Tuning an antibody Fv against a bacterial PEGA domain

The starting design is an antibody Fv whose heavy chain (HC) and light chain (LC) sit around an acidic stretch of a bacterial PEGA domain-containing protein.

Target sequence: MRIEITPKEPMHLRVRYNGKIIWDETLEPGKHDIEVEHPKTCGTAELSLVEDDDSEFPIASAEYGDCKCDGGHTA

Starting design: VH: DVQLKQSGSSLVQPSQSLSVTCTVSGFSLTDYLVHWVRQSPGKGLEWLGVIKRDGGAKYNAAFISRLSITKDNSKSQVFFKMNSLQARDTAIYYCARIERLEESTGALAYWGQGTSVTVSS VL: DIQVTQTPSSLSASLGGKVTITCKTSQDIFYGLAWYQHKPGKGPRLLIHYLSNLAPGIPSRFSGSGSGRDYSFSISNLEPEDIATYYCLQYVRGYTFGGGTKLEIK

All structures here are models, and every effect on binding is computed from them rather than measured. Residues are numbered sequentially along each chain, and those of the antibody carry an HC or LC label.

The heavy chain surrounds a run of aspartates. HC Lys52 and HC Lys58 form salt bridges with target Asp52 and Asp53, respectively, and HC His35 hydrogen-bonds to target Asp54, with HC Leu33, HC Val50 and HC Ile98 packed alongside. The light chain follows the target's next strand: LC Tyr91 pairs backbone to backbone with target Glu56, while LC Phe30 and LC Val92 rest on target Pro58. Elsewhere, LC Tyr50 lies against target Arg16 and Gly19, and the third HC loop reaches target Arg16 and Lys20. Each variant is compared with the reference, meaning the best design so far.

1. In complex with the target, LC Tyr95Arg is predicted to be an affinity-neutral change. The tyrosine, in the third LC loop, lies against target Asp54 and Ser55. Arginine instead forms a salt bridge with target Asp53 and hydrogen-bonds to that residue's backbone and to target Ser55. The heavy chain gains salt bridges too, but HC His35 lets go of target Asp54 and HC Val50 leaves target Asp53. Gains and losses plausibly cancel, and the starting design remains the reference.

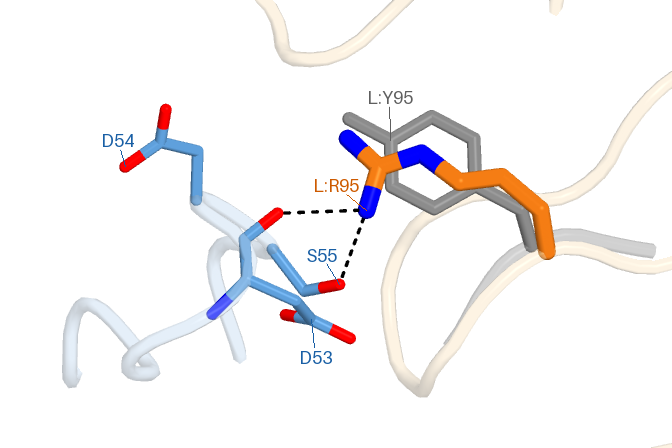
LC Tyr95Arg beside target Asp53, Asp54 and Ser55, with the old side chain in gray, the new one in orange and target residues in blue. The close-ups each come from a single predicted structure, whose polar contacts are dashed; a bond that most other predictions lack is treated as absent in the text.

2. Next is LC Ser52Gly, and predicted affinity for the target worsens. This serine in the second LC loop only grazes target Gly72 and Thr74, and the variant cannot be placed reliably on the target. Such faint contacts do not explain the loss, though glycine may loosen the loop. The serine stays.

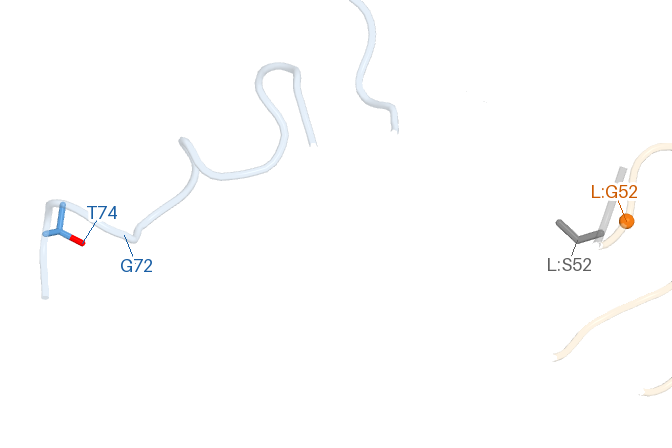
LC Ser52Gly near target Gly72 and Thr74.

3. In terms of predicted binding, HC Val50Ile, LC Tyr91Lys and LC Arg93Trp together make the binder inferior to the reference. Beforehand, HC Val50 touches target Asp53, LC Tyr91 pairs with the backbone of target Glu56, and LC Arg93 brushes target Ser55 and Phe57. No dependable pose emerges afterward. Added bulk or the loss of the tyrosine ring could disturb the fit, but the effects cannot be separated, and none of the mutations is kept.

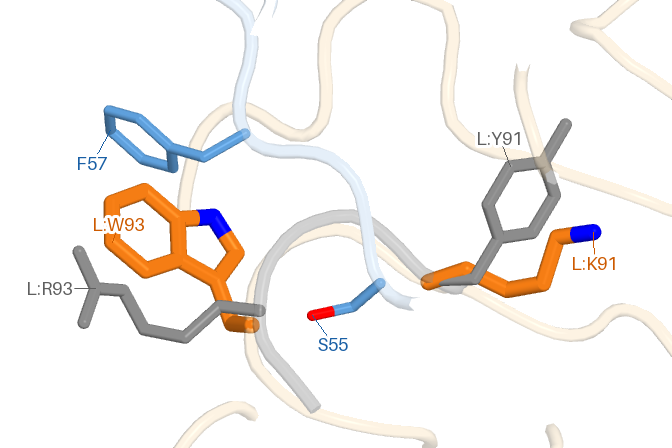
LC Arg93Trp and LC Tyr91Lys, overlaid on the reference pose, with target Ser55 and Phe57.

4. Set against the reference, the variant with HC Ile98Arg, LC Phe30Ile and LC Tyr50Gln is expected to bind more weakly. Each mutation replaces a packing side chain: HC Ile98 against target Asp54, LC Phe30 against target Pro58, and LC Tyr50 against target Arg16 and Gly19. That tyrosine also hydrogen-bonds to target Glu46. Arginine near an aspartate looks attractive on paper, but the pose is too uncertain to show any new pairing. Lost packing is a possible cause, and the reference stands.

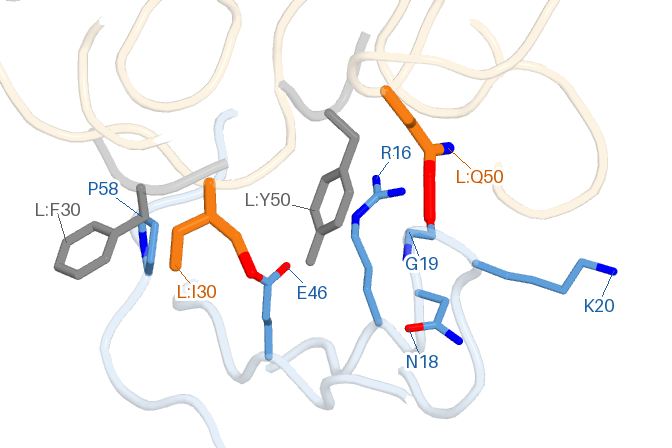
LC Tyr50Gln and LC Phe30Ile among target residues including Arg16, Gly19, Glu46 and Pro58.

5. In the modelled complex, combining HC Glu103Phe, LC Leu51Met and LC Tyr91Ile is an affinity-reducing change. Phenylalanine cannot keep the salt bridge from HC Glu103 to target Lys20, while LC Leu51 has no lasting target contact to lose. Isoleucine at LC position 91 could in principle keep the backbone bond to target Glu56, though its branched shape may fit poorly. With no trustworthy pose, these remain guesses, and the set is dropped.

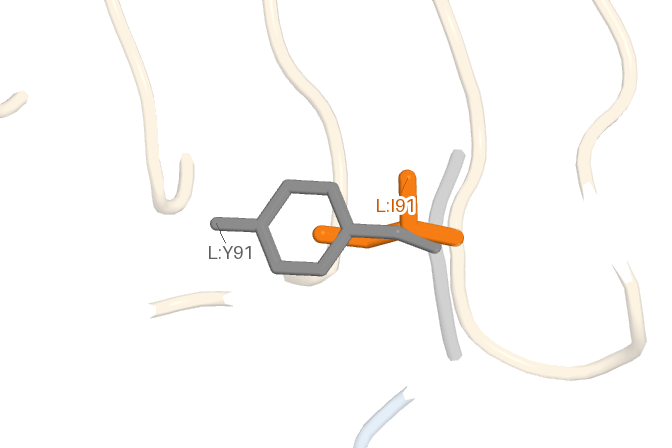
LC Tyr91Ile overlaid on the reference pose, with no target residue near enough to draw.

6. With HC Leu33Asn, HC Leu101Gly and HC Ser104Glu, predicted affinity improves. In the first HC loop, leucine merely leans on target Asp53 and Asp54. Asparagine stays against target Asp54 and hydrogen-bonds both to it and to the backbone of target Asp52, a natural role for an amide among so many oxygens. In the third HC loop, the new glutamate keeps serine's backbone bond to target Arg16 and adds packing and a salt bridge with target Arg14, despite lying near the like-charged target Asp24. HC Gly101 gives up a faint touch on target Ile21. Elsewhere, LC Tyr91 settles against target Glu56 and HC Val50 leaves target Asp53. The new polar contacts probably help, and all three mutations enter the new reference.

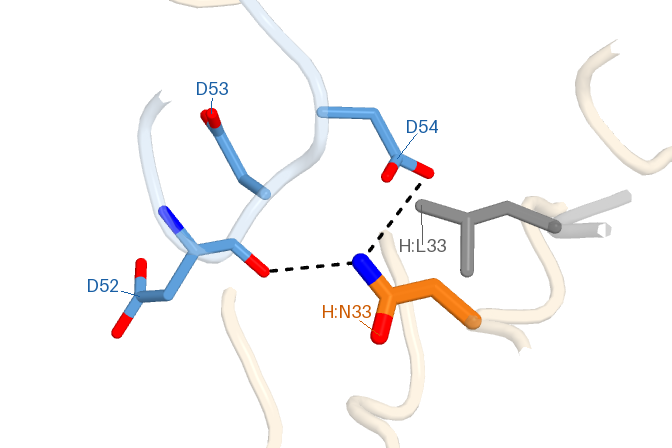
HC Leu33Asn with target Asp52, Asp53 and Asp54.

7. For binding the target, HC His35Tyr, HC Ile98Lys and LC Tyr91Asn are predicted to make the binder far inferior to the reference. HC His35 hydrogen-bonds to target Asp54, HC Ile98 sits against that same aspartate, and LC Tyr91 both packs and pairs with target Glu56. The variant has no well-defined position on the target. A larger ring and a long lysine may disrupt the space around the aspartate, while asparagine offers less packing surface, but no single mutation can be blamed. All are discarded.

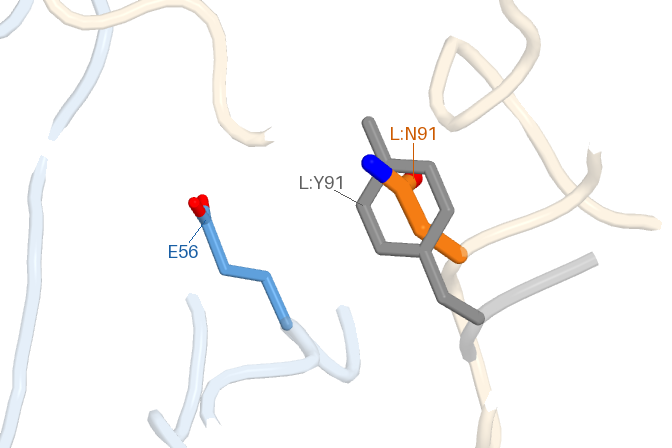
LC Tyr91Asn next to target Glu56.

8. So, HC Asn33Arg versus the reference: the two are predicted to bind about the same. Arginine keeps the hydrogen bond to the backbone of target Asp52, stretches along the aspartate run and forms a salt bridge with target Asp54. The pose shifts, however, and packing is lost between HC Glu104 and target Arg14 and between LC Tyr31 and target Glu46. The local gain seems to be paid for elsewhere, and asparagine stays.

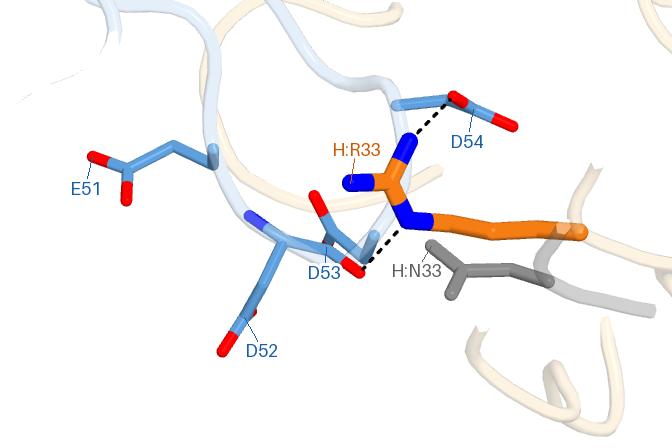
HC Asn33Arg with target Glu51, Asp52, Asp53 and Asp54.

9. For the bound antibody, LC Arg93Ser is computed to be an affinity-neutral change. The arginine only skims target Phe57, and serine makes no consistent contact. This side chain in the third LC loop apparently contributes little, even though it is positive and the target is acidic. The reference is unchanged.

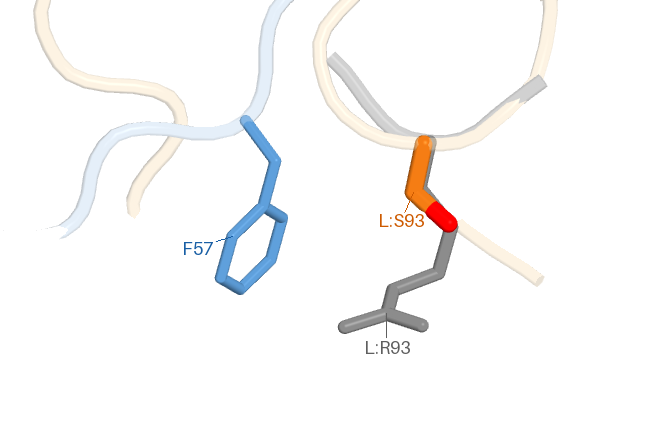
LC Arg93Ser near target Phe57.

10. Next comes the reversion HC Glu104Ser, and predicted affinity worsens. Serine cannot reproduce the glutamate's salt bridge with target Arg14, and the variant's pose becomes uncertain. Either residue can make the backbone bond to target Arg16, so the side chain is the likely difference. This isolates one mutation from variant 6 and supports a contribution from HC Glu104, which is retained.

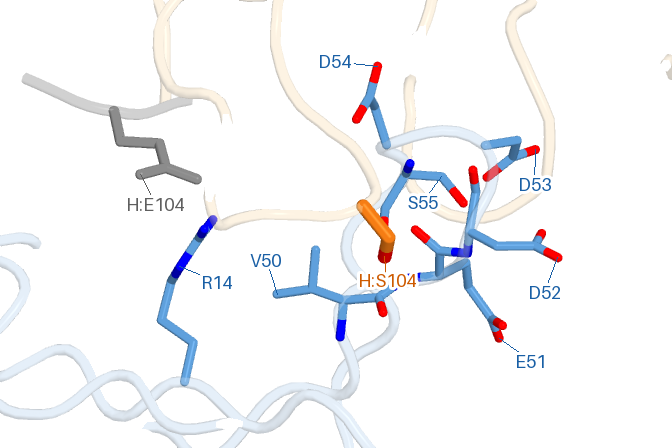
HC Glu104Ser overlaid on the reference pose, with target Arg14 and the target stretch from Val50 to Ser55.

11. In terms of expected binding, LC Tyr95Lys leaves the binder on par with the reference. Lysine preserves the hydrogen bond that tyrosine now makes to the backbone of target Asp54, but loses the ring's packing against target Asp54 and Ser55. The backbone of LC Gly94 gains a bond to target Ser55, and HC Glu103 forms a salt bridge with target Lys20. Against that, HC Asp54 approaches the like-charged target Asp52, and HC Glu104 loses its packing against target Arg14. It looks like an even trade, and the mutation is not kept.

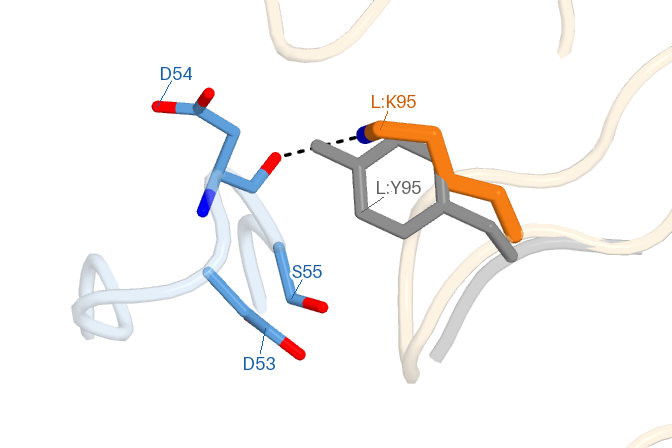
LC Tyr95Lys with target Asp53, Asp54 and Ser55.

12. Compared with the reference, the HC Thr105Ser variant is predicted to bind tighter. Threonine, in the third HC loop, lightly touches target Arg16 and Glu56. Serine does likewise and also brushes target Arg14. These contacts hardly explain the gain, although removing a methyl group might let the loop settle more comfortably. This variant becomes the reference.

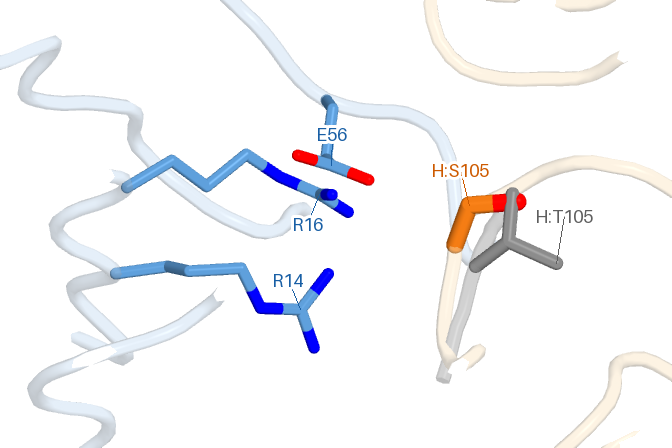
HC Thr105Ser with target Arg14, Arg16 and Glu56.

13. In complex with the target, HC Asn33His is predicted to be a strongly affinity-reducing change. Histidine still bonds to the backbone of target Asp52, and packing around target Asp53 and Asp54 actually increases. What disappears is this position's hydrogen bond to target Asp54. Asparagine and arginine both give that carboxylate a polar partner and fare alike, which suggests that such a partner matters more here than extra packing. HC Asn33 stays.

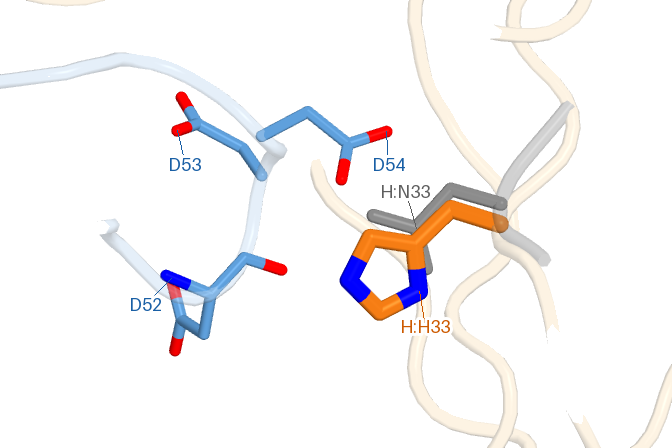
HC Asn33His with target Asp52, Asp53 and Asp54.

14. With LC Phe30Lys, computed affinity for the target improves. In the first LC loop, both side chains rest on target Pro58, so the hydrocarbon stem of lysine can evidently stand in for the ring. No new salt bridge accounts for the gain, though a general attraction to the acidic target may contribute. The lysine is carried forward.

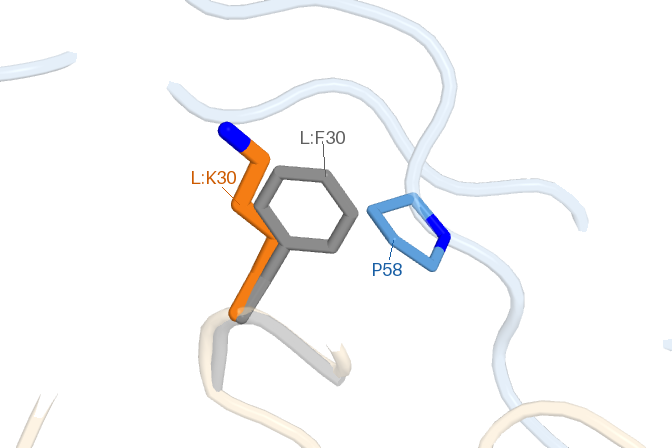
LC Phe30Lys beside target Pro58.

15. In terms of predicted binding, HC Glu99Asn, LC Tyr31Arg and LC Tyr95Arg make the binder superior to the reference. LC Arg31 replaces tyrosine's hydrogen bond and packing at target Glu46 with a salt bridge. LC Arg95 keeps tyrosine's contacts with target Asp54, gives up packing against target Ser55 and adds a bond to the backbone of target Asp53. HC position 99 has no stable target contact before or after, but sheds a negative charge. Nearby, the LC Gly94 backbone bonds to target Ser55, and LC Val92 leaves target Phe57. Better charge matching is a reasonable reading, but the credit belongs to the group, particularly as LC Tyr95Arg alone is neutral in the starting design. All three are kept.

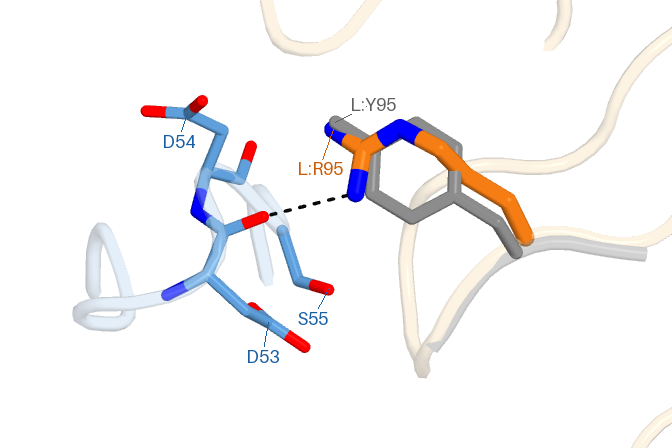
LC Tyr95Arg with target Asp53, Asp54 and Ser55.

Variant 15 is the best design overall and is predicted to bind far better than the start, with a confidently modelled interface. It carries HC Leu33Asn, Glu99Asn, Leu101Gly, Ser104Glu and Thr105Ser, together with LC Phe30Lys, Tyr31Arg and Tyr95Arg.

Final design: VH: DVQLKQSGSSLVQPSQSLSVTCTVSGFSLTDYNVHWVRQSPGKGLEWLGVIKRDGGAKYNAAFISRLSITKDNSKSQVFFKMNSLQARDTAIYYCARINRGEEESGALAYWGQGTSVTVSS VL: DIQVTQTPSSLSASLGGKVTITCKTSQDIKRGLAWYQHKPGKGPRLLIHYLSNLAPGIPSRFSGSGSGRDYSFSISNLEPEDIATYYCLQYVRGRTFGGGTKLEIK

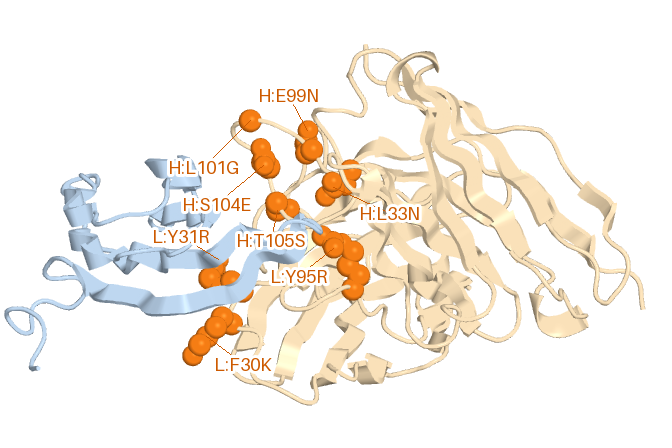
The whole final complex, with the target in pale blue, the binder in pale orange and side chains that differ from the start as orange spheres.

The predictions favor a binder that gives target Asp52, Asp53 and Asp54 well-placed polar partners. HC Lys52 and HC Lys58 supply charge, while HC Asn33 and HC His35 supply hydrogen bonds, with HC Ile98 packed beside them. On the light chain, they favor long, positive side chains: lysine at LC position 30 against target Pro58 and, as part of a group, arginines at LC positions 31 and 95, facing target Glu46 and the backbone of the aspartate run. Charge should still match locally, since target Arg14 is better served by glutamate than serine at HC position 104. Next door, at HC position 105, serine is preferred to threonine.

The predictions argue against histidine at HC position 33 and glycine at LC position 52. They also suggest keeping LC Tyr91 along target Glu56 and LC Tyr50 against target Arg16, Gly19 and Glu46. Every variant that replaces either tyrosine, HC His35 or HC Ile98 fares worse, although always alongside other mutations. Finally, they give little reason to add a salt bridge at the cost of existing contacts: new charge appears to pay best when the surrounding hydrogen bonds and packing largely survive.